The target is the bacterial SsrA-binding protein.

Target sequence: MIKTGTISTNNKARHLYKLEDEIEAGIVLNGDEVKSLRMGHCDLKDSFVEVVNGQAYVIDMNIPQYAMSHLGSNPKRKRKLLLHKLQIRRLAAKTLQGGYTCVPISIYFNDKGFVKIRIAIAHGKKLFEHKDQIIRRDNERELSRAIKQRET

Starting binder, a 90-residue minibinder: GKKYAVFLQVRISSDTGNYFFHVRAPDDPNDIDSEKLSARVYIPLSKAQEVIEKGLFGRAILTKEELIEFLKKNFAGYAEDVIKEVEKLN

Folding the sequences together gives this model.
Amino acid sequence: MIKTGTISTNNKARHLYKLEDEIEAGIVLNGDEVKSLRMGHCDLKDSFVEVVNGQAYVIDMNIPQYAMSHLGSNPKRKRKLLLHKLQIRRLAAKTLQGGYTCVPISIYFNDKGFVKIRIAIAHGKKLFEHKDQIIRRDNERELSRAIKQRET
Amino acid sequence: GKKYAVFLQVRISSDTGNYFFHVRAPDDPNDIDSEKLSARVYIPLSKAQEVIEKGLFGRAILTKEELIEFLKKNFAGYAEDVIKEVEKLN
């Protein structure tokens, strides 16, 4: 019994954020959580990824308790992500920049039946679109450079 | 007094599309399941831009009094409910 394919998507993430550096990560799960995921139960809304002490975690991701489990996991417990060390360092560095966060995009079973999560570096689309006063000064400078580059 | 590893970042609410300043403080920075505070200071776009411009984000080790002072100084008019939540910390 090999389950494959999408479990859940963060439908609003691509609408609210400009996304970059999308990567696939493994995720450390309890057995009851895997059972809930097989039933299609996961909510990525308002979840995010944080690096703490050199490890990456998804925060506020909801996996509802599996109904038949007496010892069910906390639905919103932090869950460790499995990434290469260099990927974790890059993620930490990017999320220290102002206006940047990391968000889960989708969670799915891969072709071999393992649970994977796609995450991306994200920033607010509107955060940089409406800087007319600042942009006007910077645009004049950048336009000047572009005109000079065209001259032969 | 007791110090908290505070995590401060500008984020967007999925439900409203509004910006907020996310104030998080775990009780024990080495215990990933300990979290005493996760609070949202809702702010307009212009304030979010100010936060980024002034570098008012990132990680800090603060007492609750220092966090309250920071919120009063930088988020006056926005943070009153969150300040009440911070006051409940040990």

Nothing here is measured at the bench: all structures and all effects on binding are a model's predictions.

The first candidate makes Ser14Ala and Tyr19Pro in the binder, and computed binding goes down sharply from the starting design, the initial reference. Ser14, in a loop, hydrogen-bonds to target Asp46 and, through its backbone, to target Lys12. Alanine has no hydroxyl and only grazes the target. Tyr19, in strand 2, rests on target Leu127, whereas proline makes no lasting contact and suits a strand poorly. The binder docks differently, and either change could be responsible.

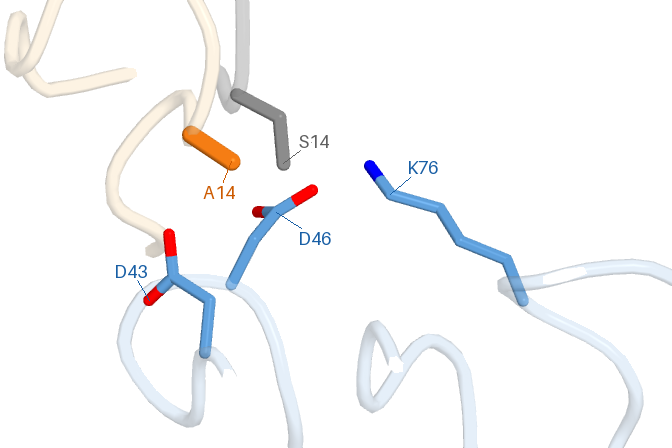
Ser14Ala near target Asp43, Asp46 and Lys76, with the old side chain gray, the new one orange and target residues blue. The close-ups each come from a single predicted structure, whose polar contacts are dashed; the text follows the consensus of the predictions, so the two can differ.

With Phe7Tyr and Arg11Phe, both in strand 1, computed binding goes down steeply. In the reference, Phe7 only brushes target Glu50, while Arg11 lies against target Phe48 and hydrogen-bonds to target Thr101. A phenyl ring cannot supply that bond, a plausible cause, but the candidate has no reliable placement from which to read new contacts.

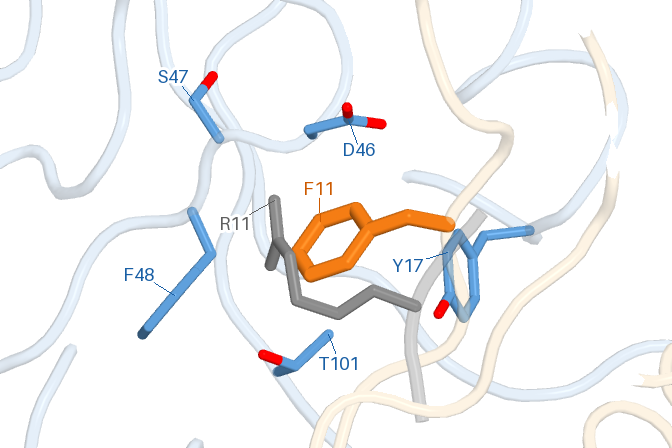
Arg11Phe with target Tyr17, Asp46, Phe48 and Thr101.

Gly17Trp and Asp33Trp send computed binding far down. Gly17, in strand 2, just reaches target Leu16, and Asp33, in a loop, just reaches target Lys78. Large indole rings may not fit at these margins, though the model cannot settle on a complex that would show a clash.

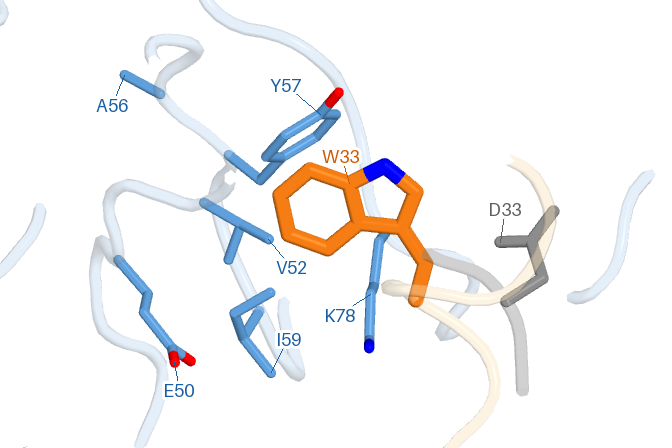
Asp33Trp with target Glu50, Val52, Tyr57, Ile59 and Lys78.

Next come Val10Ile in strand 1 and Val51Thr in helix 1, and computed binding goes up. Neither position holds a steady contact with the target, before or after. Elsewhere, binder Ala60 gains packing on target Ser144, and binder Asn30 loses its hydrogen bond to target Asn53. The contacts do not explain the gain, which may come indirectly through the binder's own packing. Both changes enter the reference.

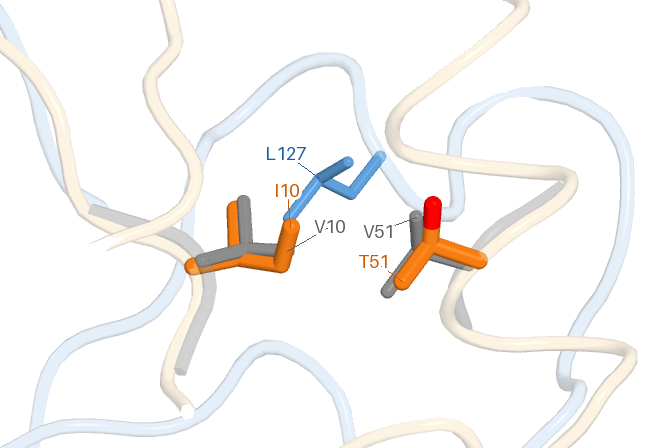
Val10Ile and Val51Thr, shown with target Leu127.

When Phe57Gly is paired with Ile61Thr, computed binding goes down. In the reference, the loop residue Phe57 sits against target Gln97, Gly98 and Ile135 to Arg137, while glycine only skims target Leu96 and Gly98. In strand 4, the backbone hydrogen bond from Ile61 to target Ser144 disappears with threonine. The binder shifts, and its Tyr19 leaves target Gly124. The loss cannot be assigned to one change, and neither is kept.

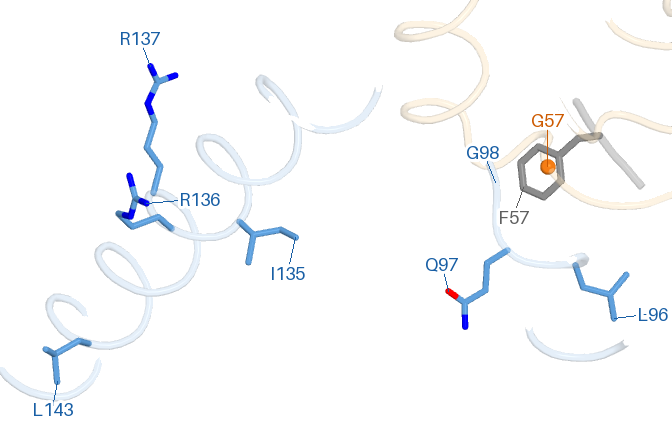
Phe57Gly with target Leu96, Gln97, Gly98 and Ile135 to Arg137.

For Arg11Lys with Lys73Ile, computed binding goes down a long way. Lysine keeps the charge of Arg11 but lacks the flat guanidinium group, which probably suits lying on target Phe48 while bonding to target Thr101. Lys73, in helix 2, packs against target Arg150 in the reference, so its replacement may also matter. No dependable binding arrangement emerges.

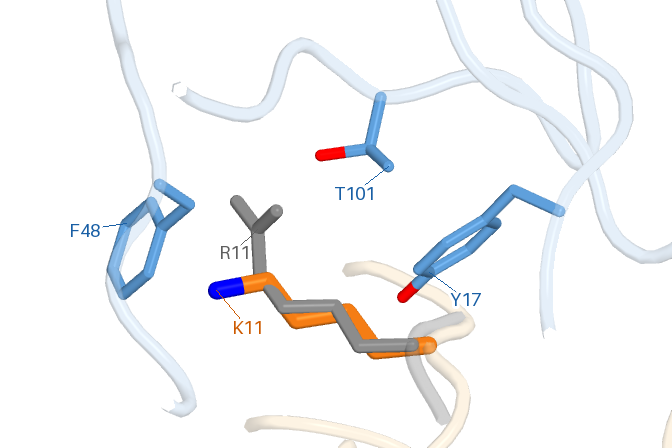
Arg11Lys with target Tyr17, Phe48 and Thr101.

Pro26Phe joins Phe57Gly in the next candidate, and computed binding goes up by a large margin. Position 26, in strand 2, has no stable target contact with either side chain, and Gly57 gives up all the packing of Phe57. The binder shifts: its Gln9 gains a hydrogen bond to the backbone of target Thr95, its Arg11 packs on target Thr101, and its Asn30 meets target Asn53. A repulsion between binder Lys3 and target Lys148 also disappears.

The benefit may lie in this reseating. Since Phe57Gly also appears in a weaker candidate, it cannot take the credit alone, but the ring is evidently dispensable here. Both changes are carried into the new reference.

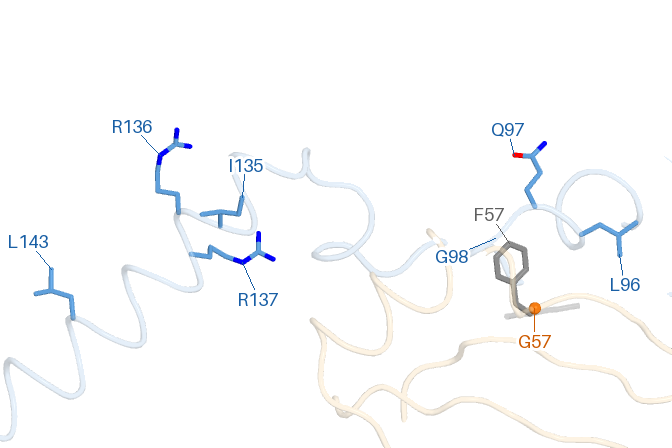
Phe57Gly alongside target Leu96, Gln97, Gly98 and Ile135 to Arg137.

Gly17Gln and Gln49Ala leave computed binding about level. Gln17 now packs against target Leu16, which glycine hardly reached. In helix 1, Ala49 retains only a trace of the contact that Gln49 makes with target Leu127, while binder Tyr19 gains a hydrogen bond to that leucine's backbone. Gains and losses may cancel, and position 17 can at least hold a flexible side chain. The reference stands.

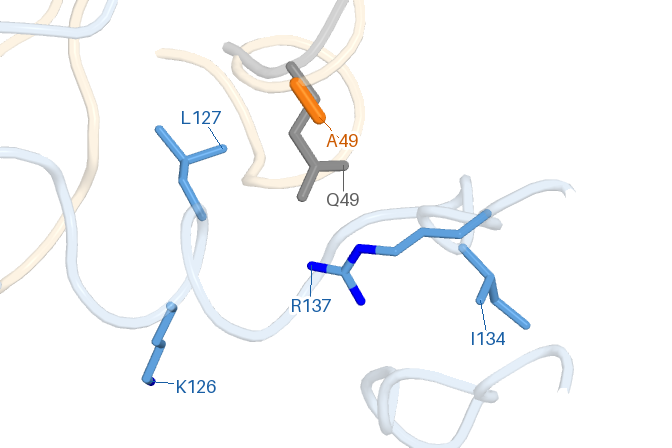
Qln49Ala's site, binder position 49, with target Lys126, Leu127, Ile134 and Arg137.

Computed binding goes down heavily with Arg11Met and Leu45Tyr. Methionine still covers target Phe48 but loses the packing and hydrogen bond at target Thr101. Tyr45, in helix 1, keeps the leucine's contacts with target Lys126 and Leu127 and adds a hydrogen bond to the Lys126 backbone. Binder Gln9 turns to target Thr101, abandoning the backbone of target Thr95 and Tyr100. The likelier fault is at position 11, where hydrophobic packing alone seems insufficient.

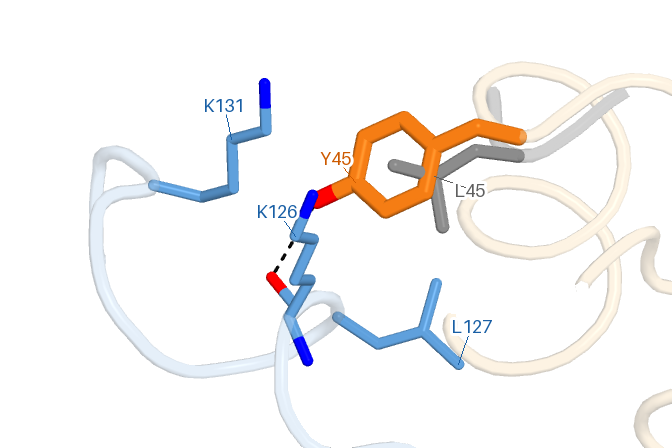
Leu45Tyr with target Lys126, Leu127 and Lys131.

Ser14Phe plus Leu45Asn takes computed binding far down. Phe14 spreads over target Asn10, Lys12, Lys45 and Asp46, yet loses the side-chain hydrogen bond to Asp46 and the backbone bond to Lys12. The polar Asn45 scarcely reaches target Lys126 and Leu127, where leucine offered a nonpolar surface. The binder moves, and its Ile12 loses a backbone hydrogen bond to target Tyr17. Broader contact at position 14 does not make up for these losses.

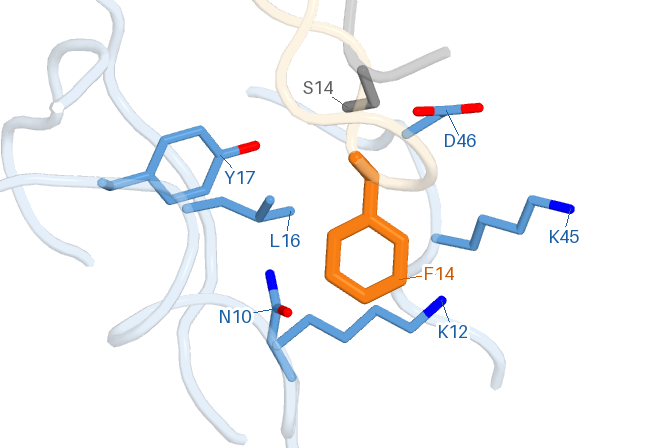
Ser14Phe with target Asn10, Lys12, Lys45 and Asp46.

The pair Ile12Pro and Glu53Asn makes computed binding go down markedly. Ile12, in strand 1, packs on target Leu16 and Tyr17 and bonds to Tyr17 through its backbone. Proline, which has no amide hydrogen and restricts the chain, keeps only the Tyr17 packing. Asn53, in helix 1, loses just a faint contact with target Lys131. The binder slips and its Ser14 no longer bonds to target Lys12, so the proline is the stronger suspect.

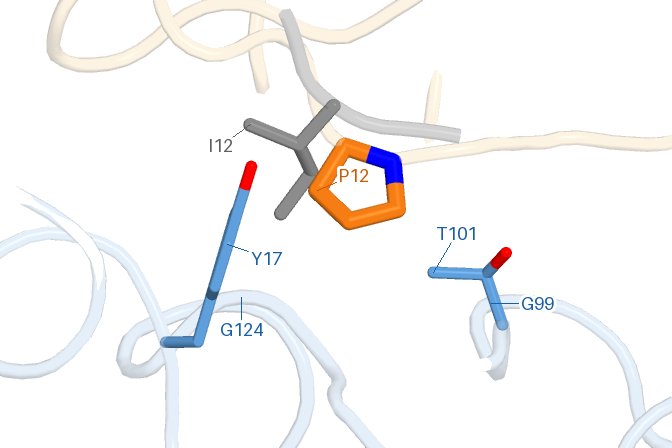
Ile12Pro with target Tyr17, Gly99, Thr101 and Gly124.

After His22Met and Glu35Leu, computed binding is essentially unchanged. In strand 2, methionine lies on target Phe48 as histidine did, suggesting that an imidazole is not required. Leu35, in a loop, forfeits the glutamate's salt bridge to target Lys78. Binder Arg11 trades its hydrogen bond to target Thr101 for one to the backbone of target Asp46, and binder Gln9 takes up Thr101. This rearrangement may cushion the loss. The reference stays as it is.

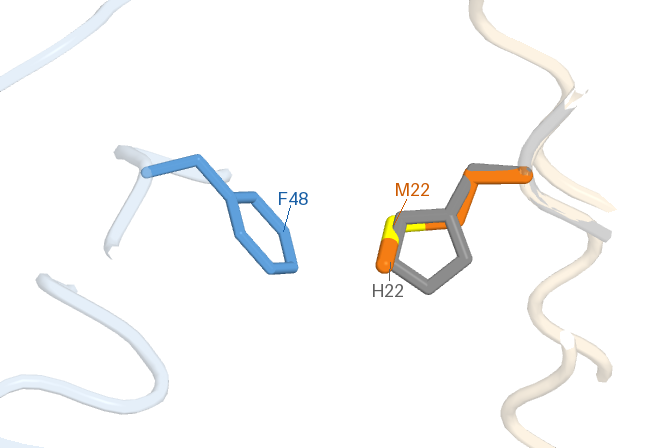
His22Met with target Phe48.

With Arg24Lys and Asp31Tyr, computed binding goes down substantially. Arg24, in strand 2, both packs on target Phe48 and forms a salt bridge with target Glu50. Lysine preserves the bridge but leaves the ring. Tyr31, in a loop, packs on target Val52, which aspartate only grazed, while binder Phe7 loses Val52 and binder Ile32 loses target Tyr57. Either poorer coverage of Phe48 or crowding by the tyrosine could explain the drop.

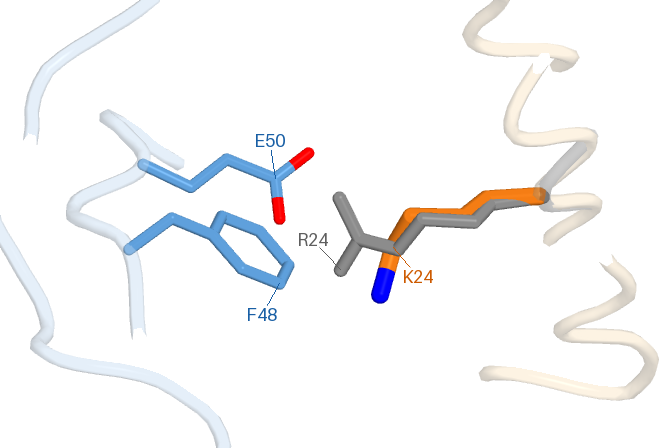
Arg24Lys with target Phe48 and Glu50.

Ser14Arg and Pro29Arg, both in loops, drive computed binding far down. Arg14 hydrogen-bonds to target Asn10 and touches target Lys12, Leu16 and Lys45. Like phenylalanine, however, it loses the serine's side-chain bond to target Asp46 and backbone bond to Lys12, and it also brings positive charge among lysines. Arg29 merely skirts target Val52 and Asn53, though removing proline may loosen its loop. The pattern suggests that position 14 needs a small hydroxyl side chain.

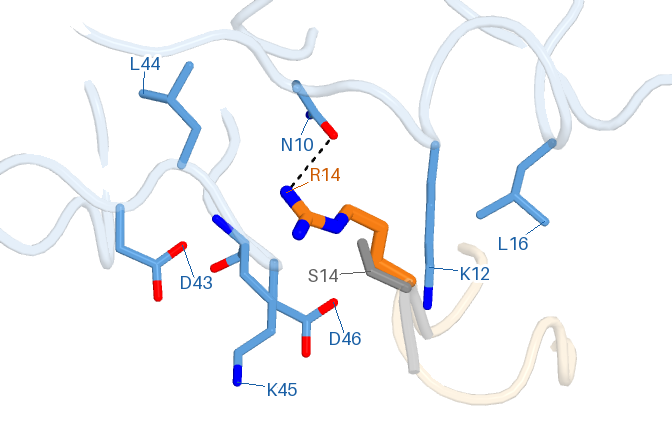
Ser14Arg with target Asn10, Lys12, Leu16, Lys45 and Asp46.

Computed binding goes down sharply for Arg11Ala with Arg40Gln. Alanine is too short to reach target Phe48 or Thr101, and binder Gln9 loses its bond to the backbone of target Thr95. Arg40, in strand 3, has only a marginal contact with target Asp46 for glutamine to give up. The loss therefore probably stems from position 11.

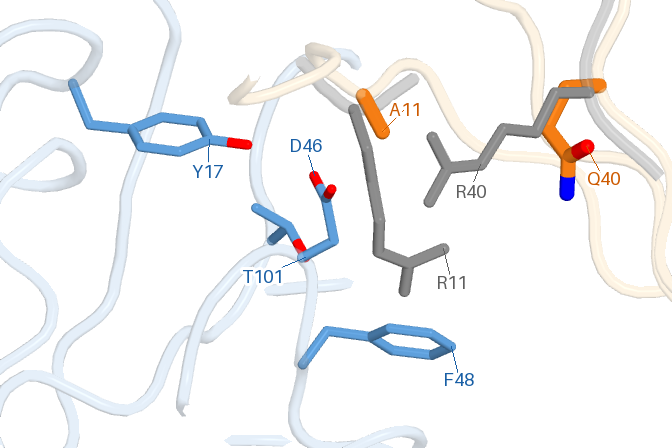
Arg11Ala and Arg40Gln with target Tyr17, Asp46, Phe48 and Thr101.

Tyr19Leu and Ile32Trp bring computed binding down steeply. In the reference, Tyr19 covers target Gly124 and Leu127, and the loop residue Ile32 nestles among target Val52, Tyr57, Ile59 and Lys78. Leucine may be too short for the first site, or tryptophan too bulky for the second. The candidate's placement is too uncertain to tell.

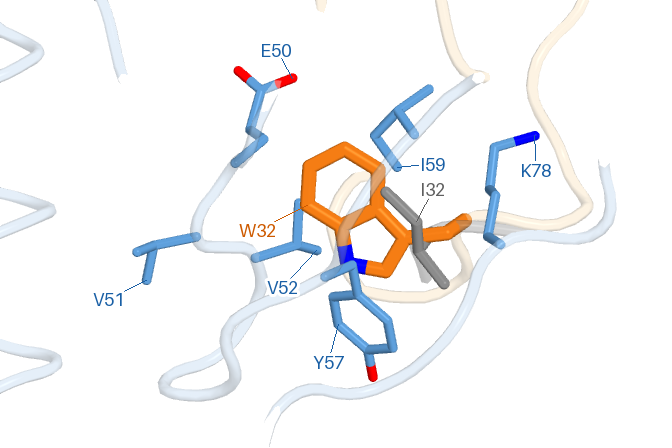
Ile32Trp with target Val52, Tyr57, Ile59 and Lys78.

The best design overall carries Val10Ile, Pro26Phe, Val51Thr and Phe57Gly. Its computed binding is far above the start, and its interface is confidently predicted, although none of the changed residues steadily touches the target.

Final sequence: GKKYAVFLQIRISSDTGNYFFHVRAFDDPNDIDSEKLSARVYIPLSKAQETIEKGLGGRAILTKEELIEFLKKNFAGYAEDVIKEVEKLN

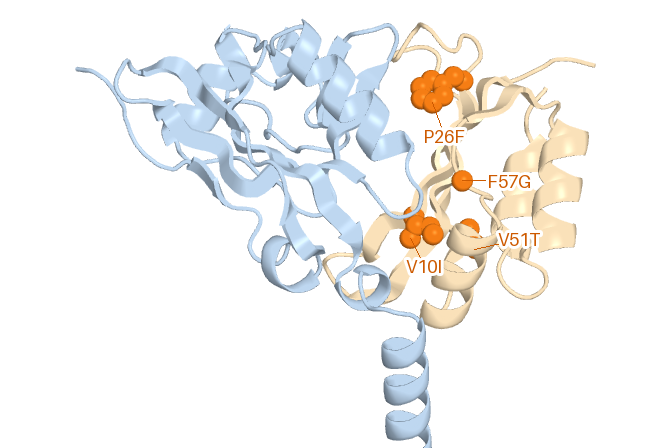
The whole final complex, with the target pale blue, the binder pale orange and the side chains that differ from the start as orange spheres.

Because every candidate pairs its changes, the preferences at single positions are inferences. The predictions most consistently favor arginine at binder position 11, spanning target Phe48 and Thr101, and serine at 14, bonding to target Asp46 and Lys12. Between them, they favor a hydrophobic residue such as Ile12, with its backbone free to bond to target Tyr17. Binder Gln9 supports this stretch through the backbone of target Thr95 and Tyr100.

Nearby, the favored arrangement has binder Arg24 bridging target Phe48 and Glu50, with histidine or methionine at 22 also covering Phe48. Binder Arg59 pairs with target Glu50 and binder Asp15 with target Lys45, though neither is varied. Nonpolar contact comes from binder Ile32 by target Val52, Tyr57 and Ile59, and from binder Tyr19, Leu45 and Ile52 around target Leu127. Binder Glu35 and Gln49 appear more negotiable.

The predictions argue against prolines at binder positions 12 and 19, lysine in place of Arg11 or Arg24, large side chains at 14, and tryptophan at the interface margins. They favor keeping the existing contacts and exploring positions that may change how the binder seats on the target.